The binder, an antibody Fv, covers a short helical stretch and the neighbouring loops of a 2Fe-2S ferredoxin from Burkholderiales. All structures and outcomes are computed, with each effect inferred by comparing predicted interfaces rather than measured.

Target sequence: MLSRTITLHFVSADGRASTISGKIGKSLMQAAVAGGISEVVAECGGKLTCATCHVYVREPFASDAAKLSPPGAEELAMLAFTAMPRQANSRLSCQIQLTPALDGLTLELPLSQY

Starting binder: VH: QVQLVQSGAEVKKPGSSVKVSCKASGYILSDYQTHWVRQAPGQGLEWMGVIVLEYGFTDYNQRFKGRVTITADESTSTAYMELSSLRSEDTAVYYCARLNEGITAFDYWGQGTLVTVSS VL: DIVMTQTPLSLSVTPGQPASISCRSSRSLGNKNGNRGLHWYLQKPGQSPQLLIYKVSNRYIGVPDRFSGSGSGTDFTLKISRVEAEDVGVYYCSQGLGLPITFGQGTKLEIK

Computed backbone of the complex, before any changes:
Amino acid sequence: MLSRTITLHFVSADGRASTISGKIGKSLMQAAVAGGISEVVAECGGKLTCATCHVYVREPFASDAAKLSPPGAEELAMLAFTAMPRQANSRLSCQIQLTPALDGLTLELPLSQY
Amino acid sequence: QVQLVQSGAEVKKPGSSVKVSCKASGYILSDYQTHWVRQAPGQGLEWMGVIVLEYGFTDYNQRFKGRVTITADESTSTAYMELSSLRSEDTAVYYCARLNEGITAFDYWGQGTLVTVSS
Amino acid sequence: DIVMTQTPLSLSVTPGQPASISCRSSRSLGNKNGNRGLHWYLQKPGQSPQLLIYKVSNRYIGVPDRFSGSGSGTDFTLKISRVEAEDVGVYYCSQGLGLPITFGQGTKLEIK
């Protein structure tokens, strides 16, 4: 039986951890919003016209290009507008499609999206 | 010192094109986003588009309906904005500006290039 | 697009008097702990715009301390405690939350 969901871990800026299920085929942003992760604001709804869905990806996924597709040029350009500093492991969660390879993906939430 | 120096003023006929240059000095062009902003006489500032040379990304204000093209040549440290199918409403001063990512604001601006479109 | 609305559009101020300019955005630009992307520019007569205040309240290098910015959410204010002759020009607020970058209409400051 194929799994239709994966496990996602979110760590808030104060260290509080949340675990949610994400549906394969949805974006990480969609899963975070559906799972009640209020730190993912998603002001533009994932249209890459804002940077309010910013997350920091933890290892091992941050450096595993076989499991996590690297950001495209548009995402990289939009990361210039994040409220908290972009880092090498910064992503816009609307640009991460959930796949079985991402089971256990762990995201750190920035202190603010504004 | 950081400086953006633009090409000189131009007078154009309706239906023609203009290409404005913006030469950057004091920094590596591909380390920063270069934006273009225009200002019609007596009017406010209007964002036209951006080039992010490091990532090969461009984006444009949709109100120009594909009439604007932004390019850059890293070897000459020069960005360009071309506006085609010129109309009298395109008479404006055209600025290039550098985005400082740390502050998310334009920290350096070119001196401006007046483009006059007369029928 | 985020619409930026400035009031007033023009001001005439006696030298040494205070001035205040309002900027309202059509969407929130930040809450109290992460105000980013609201900036103020001054365009002096015949010059390019220059950065004055970034991220709501931070004076850019070389900007006199008579300039201050405040606000959060959708409402922001630029204040000049004592207007001087060199402050003449047009003030623009701008949002840098994302693309497209948008500006207020401008507020022209004149000396009375």
């Amino acid at each position: 039986m194929l799994s239709r969901t994966i496990t996602l871990h979110f760590v808030s800026a104060d260290g509080r951890a949340s675990t949610i299920s994400g549906k394969i085929g949805k974006s990480l942003m969609q899963a975070a919003v559906a799972g009640g992760i209020s730190e993912v604001v998603a002001e533009c709804g994932g249209k890459l016209t804002c940077a309010t869905c910013h997350v920091y990806v933890r290892e091992p996924f941050a450096s595993d290009a076989a499991k996590l597709s690297p950001p495209g040029a548009e995402e990289l350009a939009m990361l210039a507008f994040t409220a908290m500093p972009r880092q090498a492991n910064s992503r816009l969660s609307c640009q991460i499609q959930l796949t079985p390879a991402l089971d256990g993906l762990t995201l750190e939430l920035p202190l603010s999206q504004y | 010192q950081v400086q953006l120096v633009q090409s000189g003023a131009e007078v154009k006929k309706p239906g023609s094109s203009v290409k404005v240059s913006c030469k950057a000095s004091g920094y590596i062009l591909s380390d920063y986003q270069t934006h273009w902003v225009r200002q019609a006489p007596g009017q406010g500032l209007e964002w036209m588009g951006v080039i992010v040379l490091e990532y090969g990304f461009t984006d444009y204000n949709q109100r120009f309906k594909g009439r604007v093209t932004i390019t850059a040549d890293e070897s000459t440290s020069t960005a360009y904005m071309e506006l085609s199918s010129l109309r009298s409403e395109d008479t404006a001063v055209y600025y290039c500006a550098r985005l400082n990512e740390g502050i998310t604001a334009f920290d350096y601006w070119g001196q401006g290039t007046l483009v006059t479109v007369s029928s | 697009d985020i619409v930026m609305t400035q009031t007033p559009l023009s001001l005439s101020v006696t030298p040494g008097q205070p001035a205040s300019i309002s900027c309202r955005s059509s969407r929130s630009l930040g809450n109290k702990n992460g105000n980013r992307g609201l900036h103020w520019y001054l365009q002096k007569p015949g010059q390019s715009p220059q950065l004055l205040i970034y991220k709501v309240s931070n004076r850019y290098i070389g900007v006199p301390d008579r300039f201050s910015g405040s606000g959060s959410g959708t409402d922001f204010t630029l204040k000049i405690s004592r207007v001087e002759a060199e402050d003449v020009g047009v003030y623009y607020c701008s949002q840098g939350l994302g693309l497209p970058i948008t500006f207020g209409q401008g507020t022209k400051l004149e000396i009375k």

Numbering runs sequentially along each chain, and residues without a chain label belong to the target. Initially, heavy-chain Y55 and F57 cover the helix around A73 and A77, heavy-chain E101 pairs with R86, and both CDR3 loops meet F81. The light chain also reaches E43, T49 and Y114.

Heavy-chain Y55R with light-chain R36K makes predicted binding much weaker than in the starting design. The CDR-H2 tyrosine lies against A73, L76 and A77, a nonpolar patch likely to suit a ring better than a charge, while the CDR-L1 arginine hydrogen-bonds to the T82 and A83 backbone. The variant cannot be placed reliably, so its contacts are unknown.

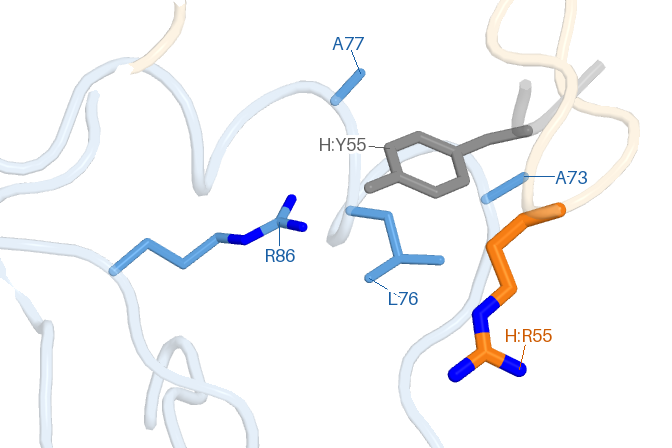
Heavy-chain Y55R near A73, L76 and A77, with the old side chain gray, the new one orange and target residues blue. These views use one predicted model apiece and draw its polar contacts as dashes; only those that persist from model to model count as bonds in the text.

With heavy-chain I28T and light-chain L29R, the modelled interaction gets stronger. Heavy-chain position 28 has no consistent contact before or after. In CDR-L1, the leucine only grazes Y114, whereas the arginine reaches E43 and hydrogen-bonds to its backbone, plausibly offsetting the loss of light-chain R36's bond to A83. This design becomes the current lead.

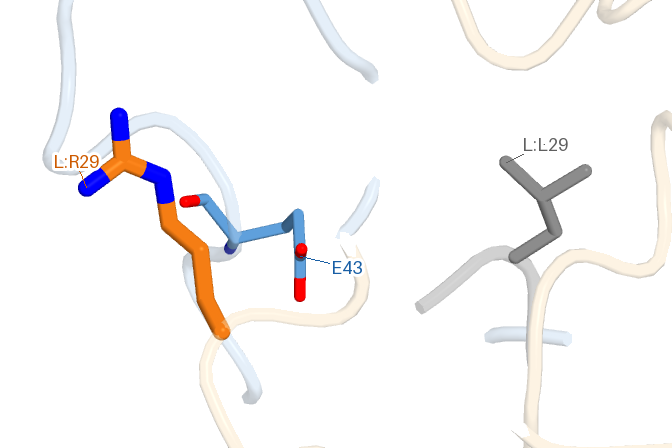
Light-chain L29R beside E43, with the old binder laid onto the new pose.

Heavy-chain E101W and light-chain L97M together weaken predicted binding sharply, leaving no dependable pose. Tryptophan in CDR-H3 cannot reproduce the glutamate's salt bridge to R86, and methionine displaces a CDR-L3 leucine that touches C50. Either could be responsible.

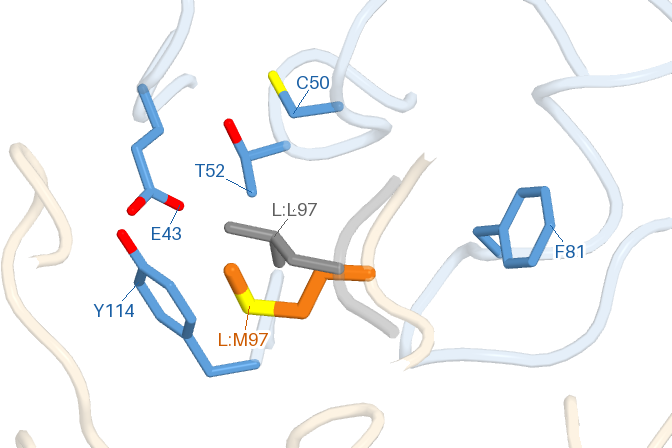
Light-chain L97M near E43, C50 and Y114.

Light-chain S28F, G96S and P100K give much stronger predicted binding. The CDR-L1 serine only brushes E43, while the phenylalanine rests against Y114, offering aromatic contact. In CDR-L3, the new serine meets F81 more fully than glycine, and position 100 stays clear of the target. Heavy-chain Q33 and V52 gain contact with F81 and A77, respectively, although light-chain I101 withdraws from F81 and heavy-chain D59 approaches the like-charged E74. All three replacements enter the current lead.

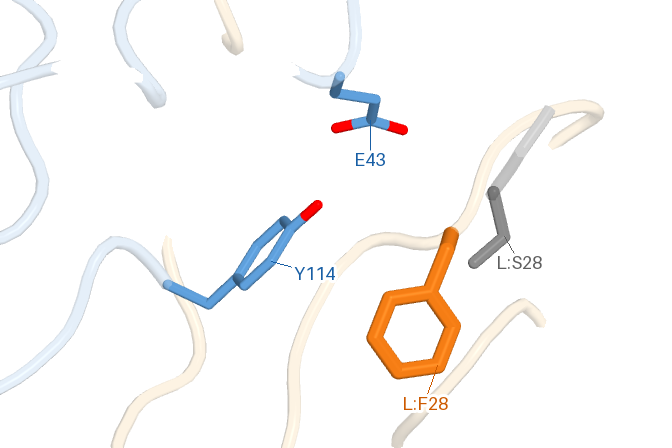
Light-chain S28F with E43 and Y114.

The modelled interaction gets weaker with light-chain R36K, G98F and L99R. Lysine keeps Y114 contact but loses the arginine's backbone hydrogen bonds, now to F81 and Q113. In CDR-L3, phenylalanine reaches E43, C44, T49 and C50, and the new arginine forms a salt bridge with E74 and bonds to the L48 and T49 backbone. These gains may not repay the loss of the leucine's nonpolar contact with A77 and F81.

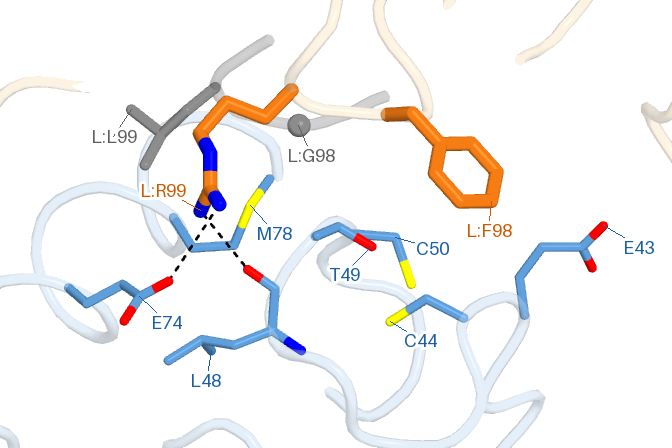
Light-chain L99R and G98F among E43, T49, C50, E74 and M78.

Combining heavy-chain Q33D and T104W with light-chain G98I leaves predicted binding far weaker and the pose uncertain. The CDR-H1 glutamine hydrogen-bonds to the A77 backbone, a donor role aspartate cannot fill. The CDR-H3 threonine and CDR-L3 glycine both border F81, where added bulk may not fit.

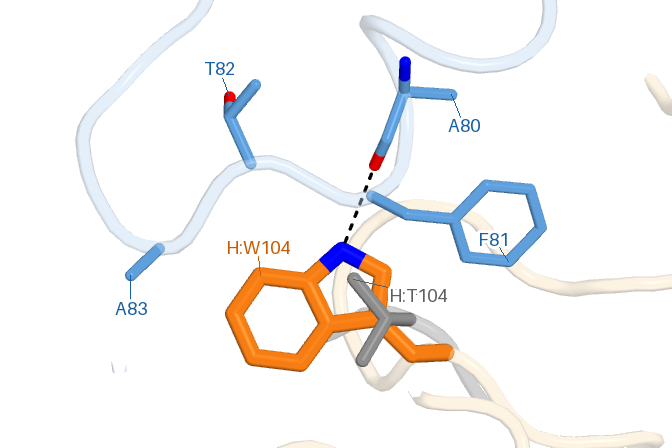
Heavy-chain T104W near A80, F81 and T82.

Heavy-chain Y55K and F57R also make predicted binding much weaker, with no trustworthy placement. The original rings cover A73, E74, L76 and A77. Despite the nearby acidic E74, flexible positive side chains appear to be poor substitutes on this largely nonpolar helix face.

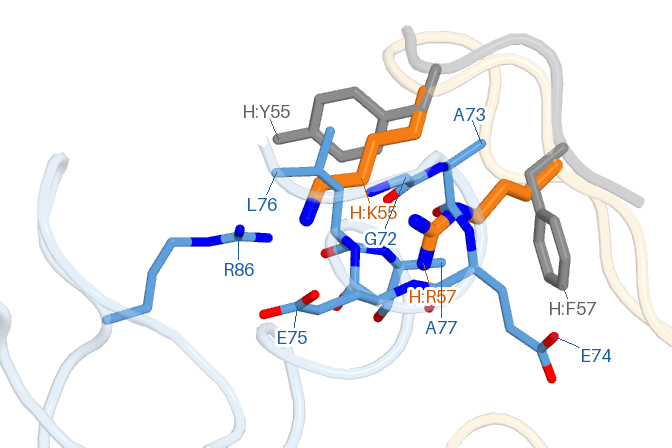
Heavy-chain Y55K and F57R near A73, E74, L76 and A77, with the variant laid onto the earlier design's pose.

Predicted binding is stronger after heavy-chain I103M and light-chain R36A and L99Y. The CDR-L3 tyrosine gives up the leucine's A77 contact but keeps M78 and F81 and hydrogen-bonds to E74, suiting a site with both nonpolar and acidic partners. The alanine forfeits the arginine's backbone bonds and only skims Y114, while heavy-chain position 103 has no regular contact either way. Tyrosine is the likeliest contributor, though untested alone, and this design becomes the current lead.

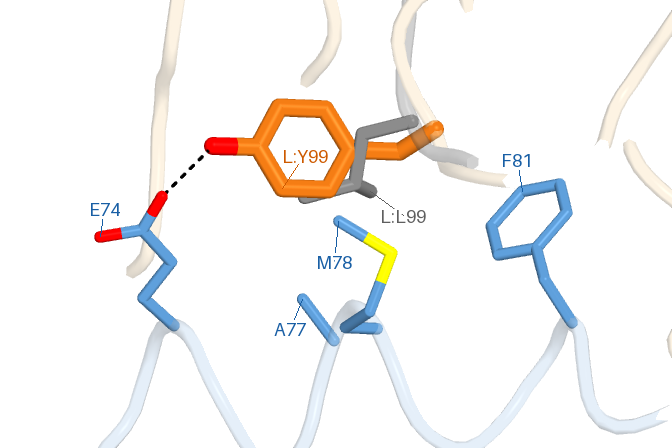
Light-chain L99Y beside E74, M78 and F81.

Heavy-chain Y55F and F57H with light-chain G98A weaken the modelled interaction greatly. Phenylalanine at 55 loses A77, histidine at 57 loses A73, and the alanine no longer grazes F81. Light-chain L97 also loses its backbone hydrogen bond with A51, and light-chain Y99 sits less closely against E74. Even modest changes apparently loosen the fit.

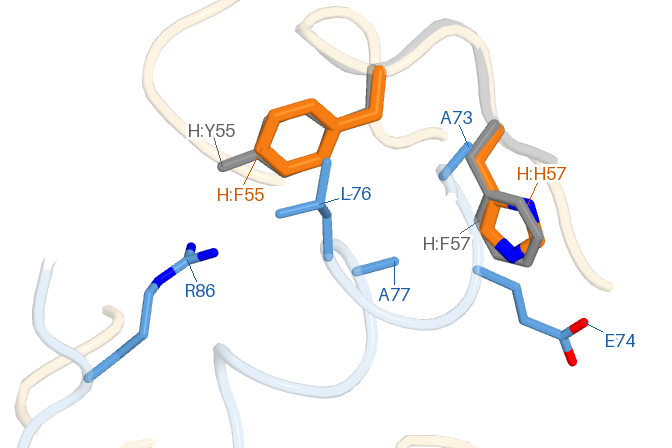
Heavy-chain Y55F and F57H against A73, E74, L76 and A77.

For light-chain F28D, G34A and I101P, predicted binding is weaker. Aspartate abandons the ring's Y114 contact and lies marginally against E43, an acid unlikely to welcome it. The CDR-L1 alanine picks up Y114, but light-chain L97 loses it, and proline gives up the isoleucine's faint contact with F81.

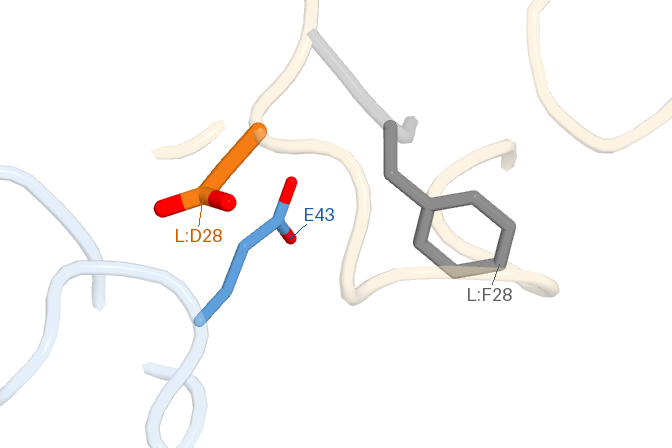
Light-chain F28D near E43, with the old binder laid onto the new pose.

Light-chain L97I and G98S make the modelled interaction weaker. The leucine touches E43, C50 and Y114 and bonds backbone to backbone with A51, whereas isoleucine retains only C50, perhaps because it branches closer to the main chain. Serine's fuller contact with T49 and M78 seems not to compensate.

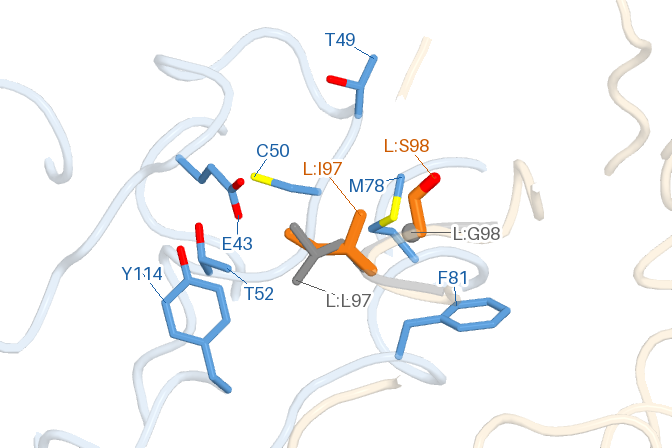
Light-chain L97I and G98S near E43, T49, C50, M78 and Y114.

With heavy-chain Y55W and L99A, predicted binding is far weaker and no reliable complex emerges. Tryptophan may fit poorly on the tyrosine's helix patch, while alanine in CDR-H3 is probably too short to reach F81 as the leucine does.

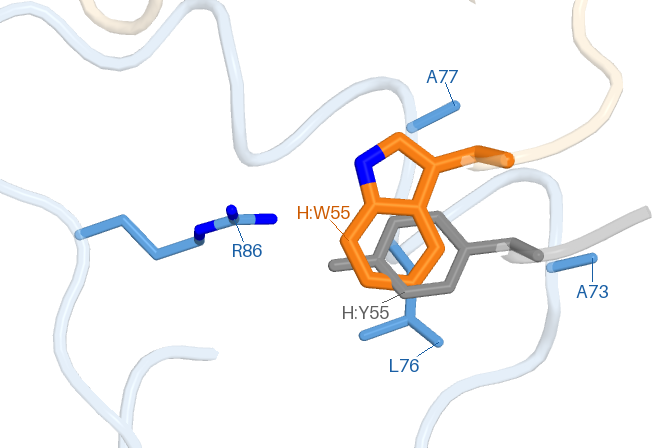
Heavy-chain Y55W near A73, L76 and A77.

The modelled interaction gets much weaker with light-chain G34W and S96L, and the binder's position is unresolved. The glycine has no consistent target contact, and the serine already adjoins F81. Crowding or altered loop shape is possible, but the contacts do not establish a cause.

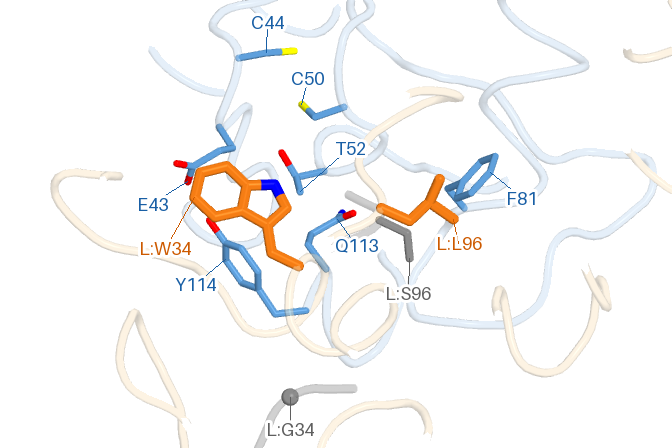
Light-chain G34W and S96L near F81, Q113 and Y114, with the variant laid onto the earlier design's pose.

Heavy-chain F57L with light-chain F28I and G98L yields much weaker predicted binding. Leucine at 57 keeps E74 but loses A73 and A77, while isoleucine preserves the Y114 contact. Leucine at 98 settles against T49 and C50, yet the hydrogen bonds from light-chain L97 to A51 and light-chain Y99 to E74 disappear, suggesting that CDR-L3 is displaced.

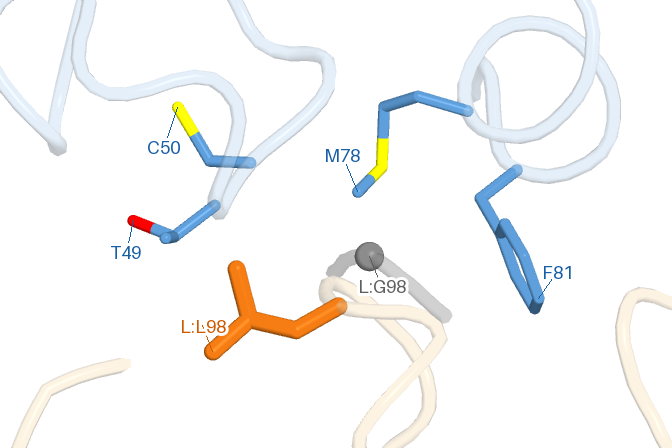
Light-chain G98L among T49, C50, M78 and F81.

Predicted binding falls steeply with heavy-chain E101D and light-chain F28S and R29L. Aspartate keeps the charge but loses the R86 salt bridge and most contact with A80, presumably because it is shorter. Serine reduces the Y114 contact to a graze. Light-chain position 29, by now away from E43, only brushes Y114 with either side chain.

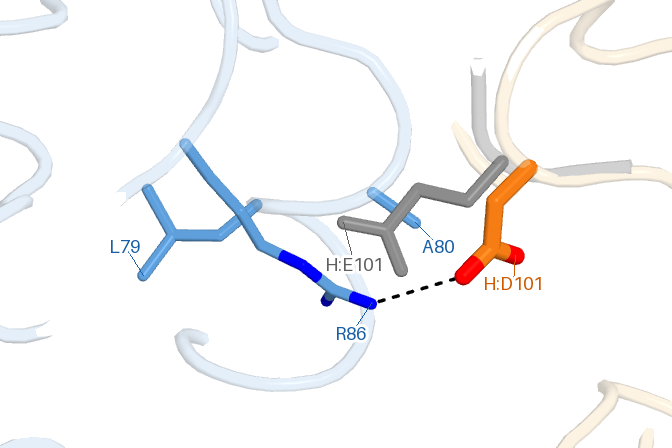
Heavy-chain E101D near L79, A80 and R86.

The best design overall carries heavy-chain I28T and I103M and light-chain S28F, L29R, R36A, G96S, L99Y and P100K. Its predicted binding is much stronger than that of the starting design, and its interface is modelled with confidence.

Final binder: VH: QVQLVQSGAEVKKPGSSVKVSCKASGYTLSDYQTHWVRQAPGQGLEWMGVIVLEYGFTDYNQRFKGRVTITADESTSTAYMELSSLRSEDTAVYYCARLNEGMTAFDYWGQGTLVTVSS VL: DIVMTQTPLSLSVTPGQPASISCRSSRFRGNKNGNAGLHWYLQKPGQSPQLLIYKVSNRYIGVPDRFSGSGSGTDFTLKISRVEAEDVGVYYCSQSLGYKITFGQGTKLEIK

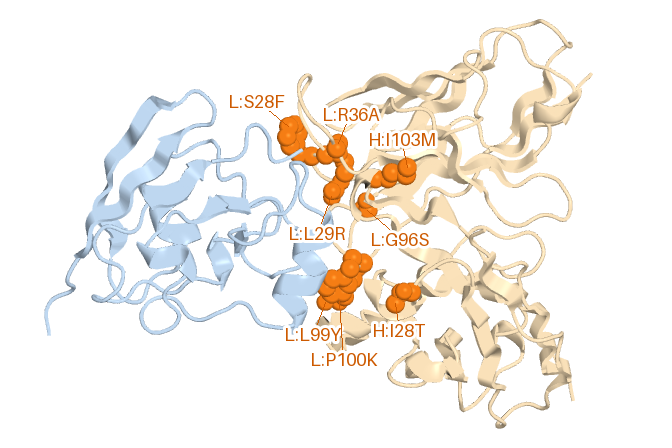
The whole final complex, with the target pale blue, the binder pale orange and side chains that differ from the start as orange spheres.

Because every design combines replacements, individual preferences remain inferences. On the helix, the predictions favor heavy-chain Y55 and F57 as aromatic cover, heavy-chain Q33 as a hydrogen-bond donor to A77, and the full reach of heavy-chain E101 toward R86. Around F81 they favor nonpolar heavy-chain L99, compact heavy-chain T104 and light-chain S96, and light-chain Y99, whose hydroxyl can also engage E74. On the loops they favor light-chain F28 against Y114, light-chain R27 paired with E43, and light-chain L97 bonded to the A51 backbone, followed by glycine at 98.

The predictions argue against positive charges in place of the CDR-H2 rings, a shorter or uncharged residue at heavy-chain 101, a small polar residue at light-chain 28, and added bulk around F81. Even conservative replacements warrant caution at heavy-chain 55 and 57 and light-chain 97 and 98, since every design that alters one of them has weaker predicted binding.